Side-chain swaps in a nanobody designed against a DUF3892 protein

The target is a DUF3892 domain-containing protein from Cytophagales, with the sequence: MARRQVKCTTKDSMKEVTHVGGQDNYGIRFYESEPDAIHHIENGIHTYFTYADGHQAEVNVVIINGRKHLRTSSDGTTRNNLSKLPDC

The starting nanobody binder, numbered sequentially along its chain, is: QVQLQESGGGLVQPGGSLRLSCAASGSTSSIDDFGWYRQAPGKQRELVAAIYRSGYTDYADSVKGRFTISRDNAKNTVYLQMNSLKPEDTAVYYCTAKTRRIQYDYWGQGTQVTVSS

Backbone model:
């Protein structure tokens, strides 16, 4: 199990996140699809977070219009703060 | 299959500079990102820098402001410009590449960088 900092995301033409990338607590680079990251979260394989201005926000799985998405814990709405990270 | 060949290592005085190169060959169109790792004797291997397809870069805190990773897509080559070198930068430096098809890194053979005090 690794704790993964999401530092960048890849987005599709609709600005939805398709991939997440960054570095984990072991110093290992990761880059993986949103469905794979969802699988890792839901099965307790990895945890994911973002970091800005000294604050961490957990990345969680949410259901929006019947589809699973990744969102930060501060996004109690449909806002997509992950899509605002730099492109991978 | 992707093959990686590093070059540009050597001996340099503190405060000096080196430029490492890593040429990729084989199925290079599938590469999502390149990285440089280093390992000093008796220490764990650590990520130094990474560059993604978009040009996004990430650096270890210990090298920020001194090292610059870049890539030349036409040559399938990634570079590490190392400035203001310190004895603690002494290590074997490894080039890596990650492809979208397989979730493991390809590794080069490594190139020695020695910064003499």
């Amino acid at each position: 199990m690794a704790r993964r900092q999401v530092k960048c995301t890849t987005k599709d033409s609709m600005k939805e996140v398709t991939h997440v990338g960054g570095q984990d607590n072991y110093g290992i680079r990761f880059y993986e699809s949103e469905p794979d990251a969802i699988h890792h979260i839901e099965n307790g394989i990895h945890t994911y977070f973002t970091y800005a201005d000294g604050h961490q926000a957990e990345v969680n799985v949410v259901i929006i219009n019947g589809r699973k998405h990744l969102r930060t814990s501060s996004d109690g709405t449909t806002r997509n703060n992950l899509s605002k990270l730099p492109d991978c | 299959q992707v093959q990686l060949q590093e070059s540009g290592g050597g001996l340099v005085q503190p405060g000096g500079s080196l430029r490492l190169s890593c040429a990729a060959s084989g199925s290079t169109s599938s590469i999502d990102d390149f990285g440089w790792y280093r390992q000093a004797p008796g220490k764990q291997r650590e990520l130094v820098a990474a560059i993604y397809r978009s040009g996004y870069t990430d650096y270890a805190d210990s090298v920020k402001g001194r090292f610059t990773i870049s890539r030349d897509n036409a040559k399938n080559t990634v570079y590490l410009q190392m400035n203001s070198l310190k004895p603690e930068d002494t290590a074997v430096y490894y080039c890596t590449a990650k492809t979208r098809r397989i979730q493991y890194d390809y590794w080069g053979q490594g190139t020695q960088v020695t910064v003499s005090s």

All structures and effects on binding described here are computed predictions, not measurements.

The first candidate has glutamate in place of Asp105, in the binder's CDR3, and is a poorer predicted binder than the starting design, which serves as the reference. The aspartate has no lasting contact with the target, and the glutamate version cannot be placed on the target reliably. The swap keeps the charge and adds only a methylene group, so the contacts do not explain the loss.

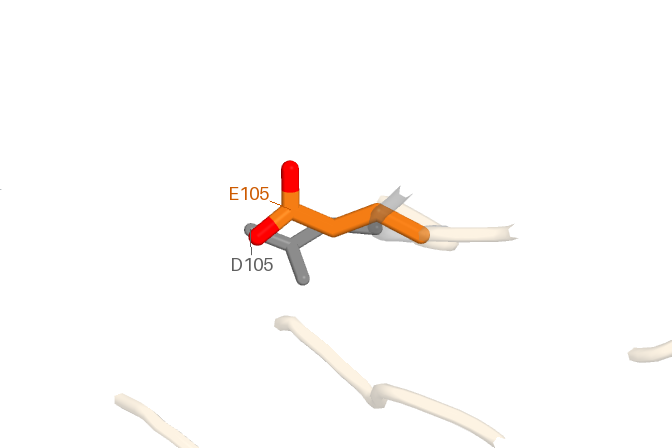
Glutamate in place of binder Asp105, overlaid on the reference pose with no target residue near enough to draw; close-ups show the old side chain in gray, the new one in orange and target residues in blue. Here and below, any dashes link polar atoms that lie close in one sampled model; the text counts only contacts that most of the models share.

With serine in place of Arg53, in CDR2, predicted binding is weaker. The arginine only grazes Cys88, the last residue of the target chain, yet without it the binding mode becomes uncertain. So slight a contact says little about why, although this position lies between binder Tyr52 and Ser54, which both engage the target closely.

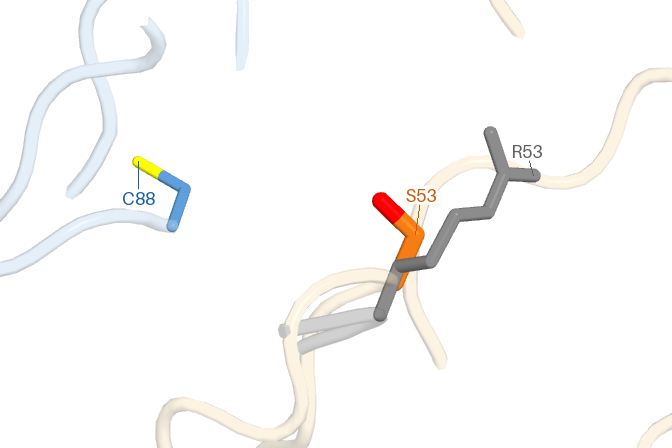
Serine in place of binder Arg53, with target Cys88.

Phenylalanine in place of Tyr52, also in CDR2, leaves predicted binding about the same, and the reference keeps its tyrosine. That residue rests against target Cys8, Arg29, Tyr31 and Cys88 and hydrogen-bonds to the backbone of Gly22 and Phe30. Phenylalanine, lacking the hydroxyl, gives up the hydrogen bonds but retains the packing. In this setting the ring appears to matter more than its polar tip.

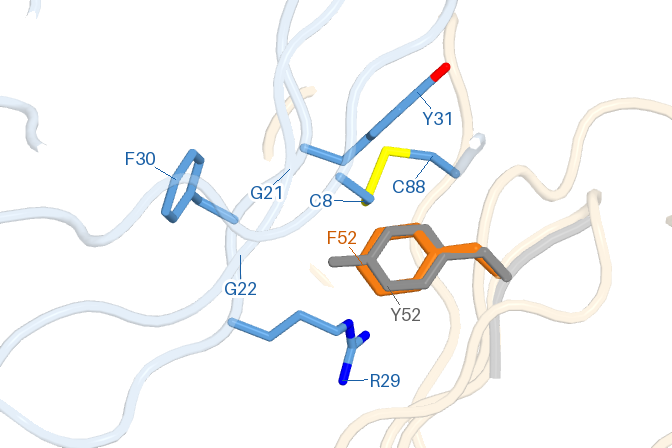
Phenylalanine in place of binder Tyr52, among target residues including Cys8, Gly22, Arg29, Phe30, Tyr31 and Cys88.

Isoleucine in place of Gln103, in CDR3, gives a poorer predicted binder. The glutamine sits at the edge of the interface, brushing target Tyr31 and Glu32. With a branched, nonpolar side chain there, the model finds no dependable arrangement of the complex. These marginal contacts offer no clear cause.

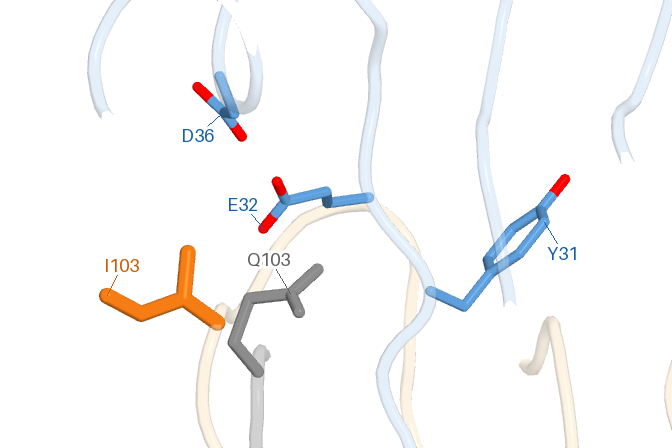
Isoleucine in place of binder Gln103, with target Tyr31, Glu32 and Asp36.

The next candidate carries arginine in place of Ser54, in CDR2, and its predicted binding is weaker. The serine lies against target Asp87, hydrogen-bonds to the backbone of Asp87 and Cys88, and also pairs with Cys88 main chain to main chain. Arginine might seem a good partner for this acidic end of the target, but it yields no well-defined complex. A long side chain probably cannot reproduce the short-range bonds of a serine hydroxyl.

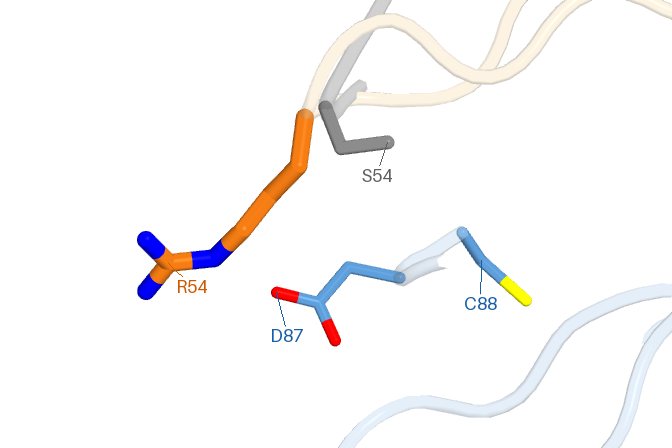
Arginine in place of binder Ser54, with target Asp87 and Cys88.

Aspartate in place of Ser54 also makes a poorer predicted binder. The serine's hold on the target's tail gives way to an uncertain pose. Aspartate is short, but its carboxylate cannot donate hydrogen bonds to backbone carbonyls, and it would bring a negative charge close to target Asp87. Either feature could contribute.

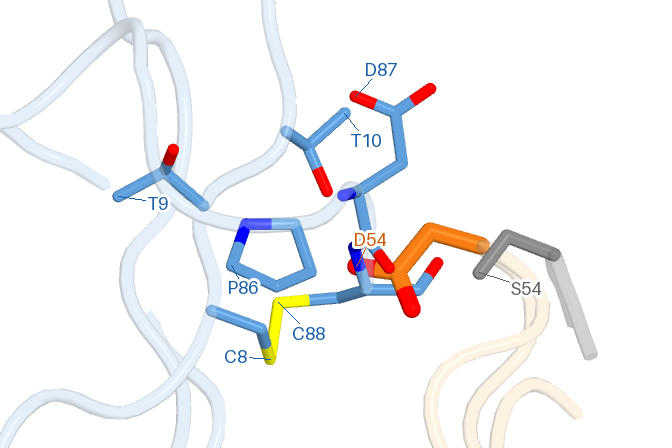
Aspartate in place of binder Ser54, overlaid on the reference pose near target Cys8, Thr10, Pro86, Asp87 and Cys88.

When glutamine stands in place of Arg53, predicted binding is weaker. As with serine, the light touch on target Cys88 is lost to a complex that cannot be modelled with confidence. Glutamine retains more of arginine's length, so a medium-sized polar side chain does not appear to be enough in the starting design.

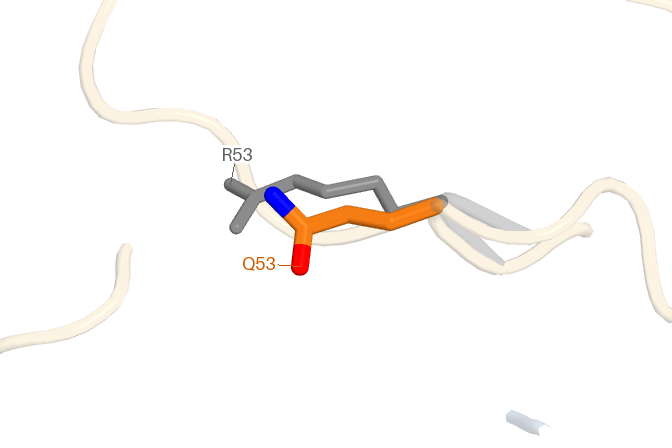
Glutamine in place of binder Arg53, with no target residue near enough to draw.

A candidate with methionine in place of Tyr52 is a poorer predicted binder. The tyrosine's seat among target Cys8, Arg29, Tyr31 and Cys88 has no reliable counterpart in the new model. Methionine is hydrophobic but flexible and lacks a flat face. Since phenylalanine is tolerated in the same background, the likely requirement is a broad, rigid ring and not simply nonpolar bulk.

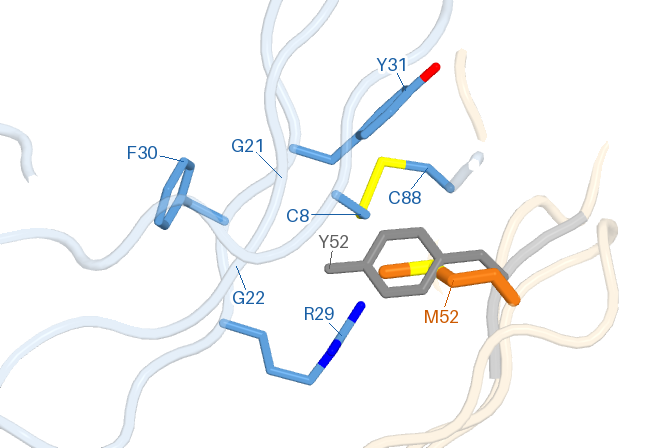
Methionine in place of binder Tyr52, among target residues including Cys8, Arg29, Tyr31 and Cys88.

Lysine in place of Ser54 leads to weaker predicted binding. Once more the serine's bonds to the backbone of target Asp87 and Cys88 are exchanged for an ill-defined binding mode. Both positive and negative replacements fare worse, which suggests that the site depends on a small, neutral hydrogen-bonding group more than on charge pairing.

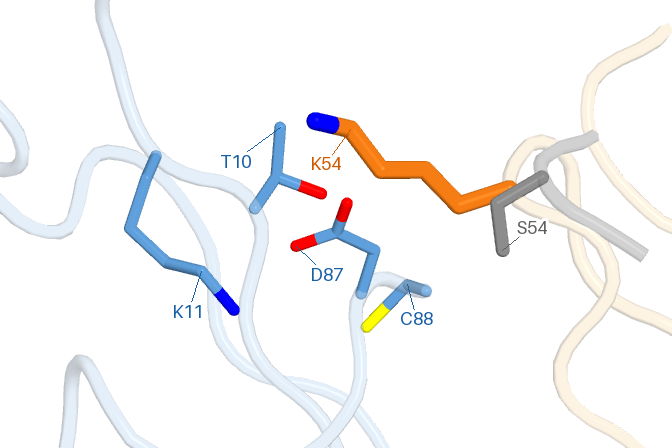
Lysine in place of binder Ser54, overlaid on the reference pose near target Thr10, Lys11, Asp87 and Cys88.

With histidine in place of Tyr52, the nanobody is a poorer predicted binder. Its position on the target is unsettled, so no new contacts can be assigned. Histidine is aromatic, but its ring is smaller and more polar, and it may cover target Cys8 and Cys88 less well than a six-membered ring does.

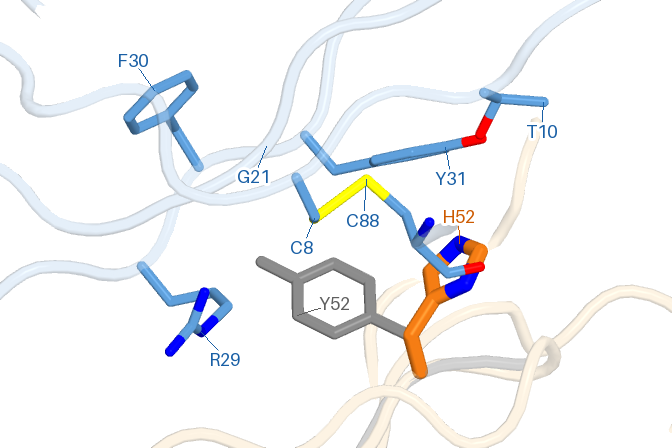
Histidine in place of binder Tyr52, overlaid on the reference pose among target residues including Cys8, Arg29, Tyr31 and Cys88.

Phenylalanine in place of Lys98, in CDR3, makes predicted binding much stronger, and this candidate becomes the reference. The lysine leans on target Tyr31 alone, whereas the phenylalanine lies along the target strand, across Arg29, Phe30 and Tyr31. An aromatic ring plausibly suits these flat side chains, and the swap also removes a positive charge from the vicinity of Arg29.

The surrounding interface shifts as well. The backbone of binder Phe34 gains a hydrogen bond to target Arg29, and binder Tyr37 moves its hydrogen bond from the backbone of target Arg29 to that of Gly27. Binder Arg100 comes to rest on target Tyr31, while binder Asp32 and Tyr52 lose contact with it. The benefit may therefore include a reseating of the nanobody.

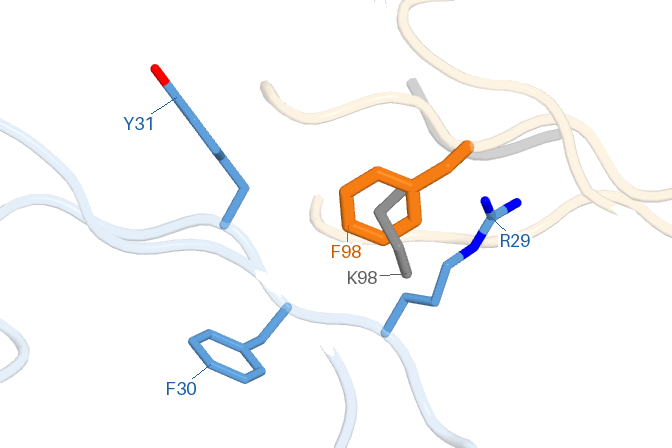
Phenylalanine in place of binder Lys98, with the earlier binder overlaid on the new pose beside target Arg29, Phe30 and Tyr31.

In the Phe98 reference, histidine in place of Arg100, in CDR3, gives weaker predicted binding. The arginine spans target Tyr31 and Cys88 and hydrogen-bonds to the Cys88 backbone. Histidine keeps only the contact with Tyr31. Binder Ser54 meanwhile trades its packing against Cys88 for a main-chain hydrogen bond with it. The shorter side chain seems unable to bridge the target's strand and tail.

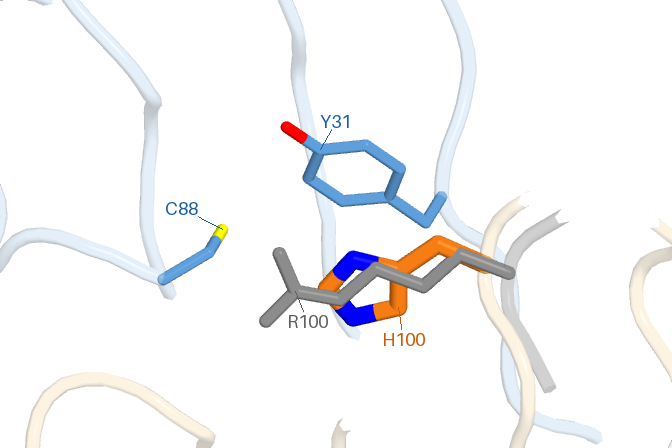
Histidine in place of binder Arg100, with target Tyr31 and Cys88.

Phenylalanine in place of Tyr52, now alongside Phe98, produces a poorer predicted binder. Either ring contacts target Cys8 and Cys88, and the visible difference lies elsewhere, as binder Phe98 loses touch with target Tyr31. The hydroxyl may help to position neighboring residues in this pose, although the contacts do not show how. A swap that is neutral in one background can thus be costly in another.

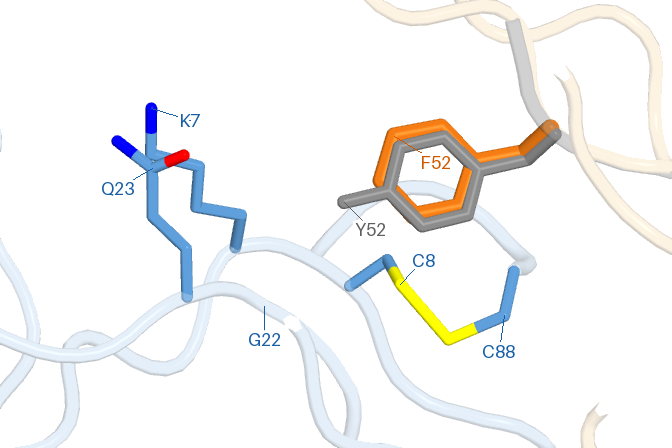
Phenylalanine in place of binder Tyr52, with target Lys7, Cys8, Gly22, Gln23 and Cys88.

Predicted binding is essentially unchanged with leucine in place of Arg53, and the reference keeps arginine. Both side chains merely skim target Cys88. Binder Ser54 gains a main-chain hydrogen bond with Cys88, while binder Phe98 loses its contact with target Tyr31. A positive charge at position 53 thus appears dispensable here. Serine and glutamine were tested before Phe98 was introduced, so the contrast could reflect either the side chain or the background.

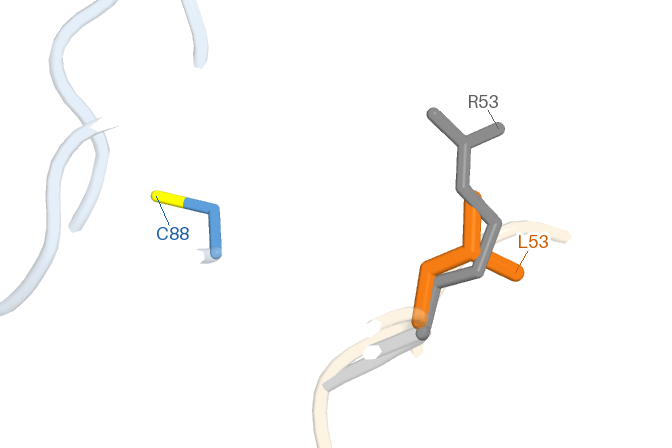
Leucine in place of binder Arg53, with target Cys88.

A candidate with isoleucine in place of Arg100 is a much poorer predicted binder. Where arginine links target Tyr31 and Cys88, isoleucine leaves the whole pose in doubt. It has neither arginine's reach nor a side-chain hydrogen-bond donor, nor the flat ring with which histidine still meets Tyr31. That ordering suggests a need for a long side chain with a planar, polar end.

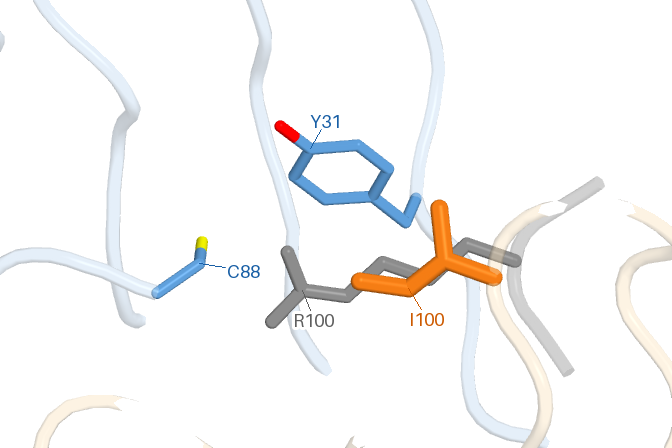
Isoleucine in place of binder Arg100, with target Tyr31 and Cys88.

Valine in place of Gln103 yields a better predicted binder, which becomes the reference and carries Phe98 forward. In the preceding reference, the glutamine lies against target Tyr31 and hydrogen-bonds to its backbone. Valine only brushes that residue, so the new contacts arise elsewhere. In the binder's framework, Tyr37 settles against target Ile28 and returns its hydrogen bond from the Gly27 backbone to that of Arg29, and Leu47 forms a main-chain hydrogen bond with Gly27. The bonds from binder Phe34 and Thr96 to target Arg29 disappear.

The smaller side chain may let the framework sit more snugly on the target strand. Isoleucine at this position fares worse in the starting design, but it differs in both size and background, so no general preference for nonpolar residues follows.

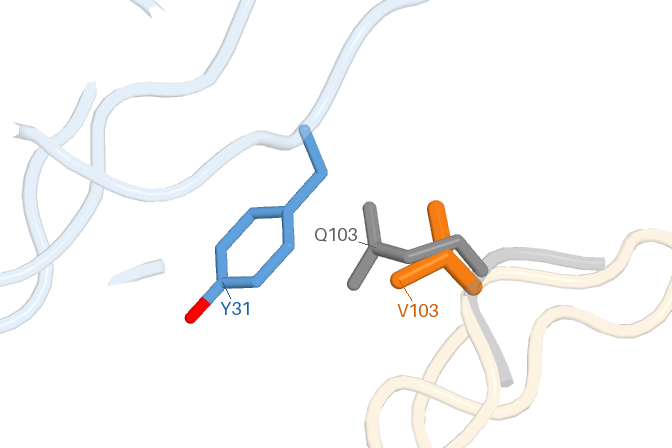
Valine in place of binder Gln103, with the earlier binder overlaid on the new pose beside target Tyr31.

With aspartate in place of Ala50, in CDR2, predicted binding is weaker. Alanine makes only glancing contact with target Arg29, whereas aspartate forms a salt bridge with it and a hydrogen bond to target Gln23. However, binder Tyr37 loses target Ile28 and the Arg29 backbone, reverting to Gly27, and binder Leu47 loses its main-chain bond to Gly27. Binder Thr96 regains its bond to Arg29. The swap largely undoes the framework arrangement that came with Val103, and the new ion pair apparently does not repay this or the cost of shielding a charge from water.

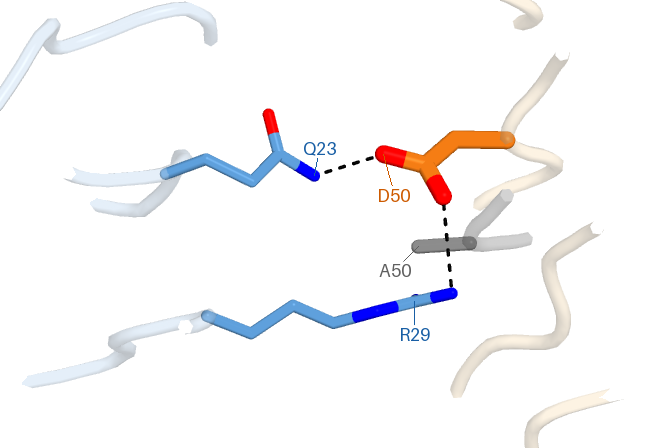
Aspartate in place of binder Ala50, with target Gln23 and Arg29.

Glutamine in place of Tyr59, in CDR2, makes no appreciable difference to predicted binding, and tyrosine is retained. Both residues hydrogen-bond to target Gln23 through their own backbone, which probably explains why the side chain matters so little.

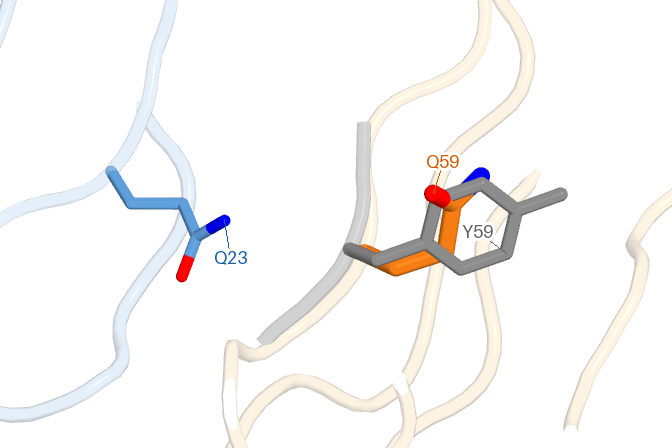
Glutamine in place of binder Tyr59, with target Gln23.

Glutamate in place of Asp58, in CDR2, results in a poorer predicted binder. The aspartate lies against target Lys7, forms a salt bridge with it and hydrogen-bonds to target Gln23. Glutamate keeps both polar interactions, but its packing shifts from Lys7 to target Gly22, and the backbone of binder Tyr59 loses its bond to Gln23. The extra methylene seems to disturb the local spacing even though the charge is preserved.

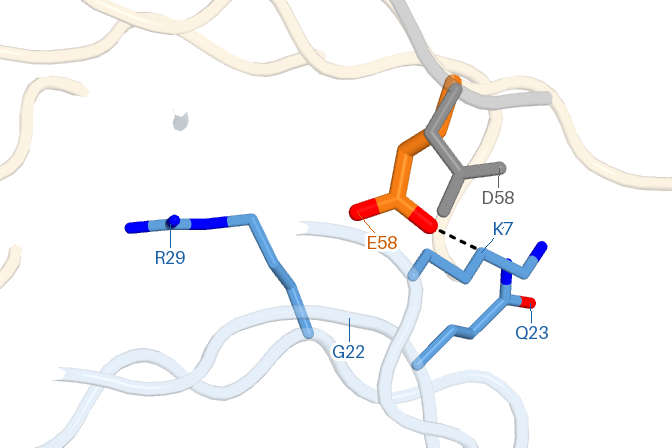
Glutamate in place of binder Asp58, with target Lys7, Gly22, Gln23 and Arg29.

The best design overall has phenylalanine in place of Lys98 and valine in place of Gln103. It is a much better predicted binder than the starting nanobody, with a confidently modelled interface. Its sequence is: QVQLQESGGGLVQPGGSLRLSCAASGSTSSIDDFGWYRQAPGKQRELVAAIYRSGYTDYADSVKGRFTISRDNAKNTVYLQMNSLKPEDTAVYYCTAFTRRIVYDYWGQGTQVTVSS

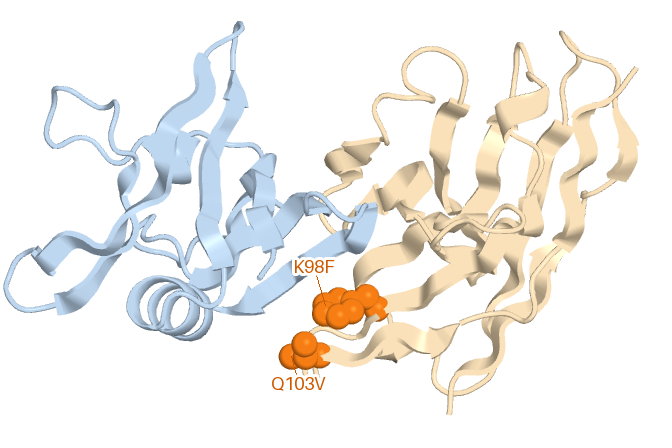
The final complex, with the target in pale blue, the binder in pale orange and the side chains that differ from the start as orange spheres.

The predictions favor a binder that covers the target strand from Gly27 to Tyr31 while holding the tail at Asp87 and Cys88. Along the strand, they favor an aromatic ring at binder position 98, against target Arg29 and Tyr31, and a long, hydrogen-bonding arginine at 100, linking Tyr31 to Cys88. Valine is preferred to glutamine at 103 alongside Phe98, probably because it lets framework Tyr37 and Leu47 meet the strand. Binder Asp33 pairs with target Arg29 in the final model, though that position was not varied.

In CDR2, the predictions favor tyrosine at 52 against target Cys8 and Cys88, a small serine at 54 for the backbone of the tail, alanine over aspartate at 50, and the shorter acid, aspartate, at 58 for target Lys7 and Gln23. Binder Tyr56, also not varied, covers target Lys7, Cys8 and Pro86. Positions 53 and 59 accept leucine and glutamine, respectively, once Phe98 is present. The swaps to avoid are charged residues at 54, smaller or flexible replacements for the ring at 52, shorter side chains at 100, and added salt bridges that come at the expense of the framework's fit to the target strand.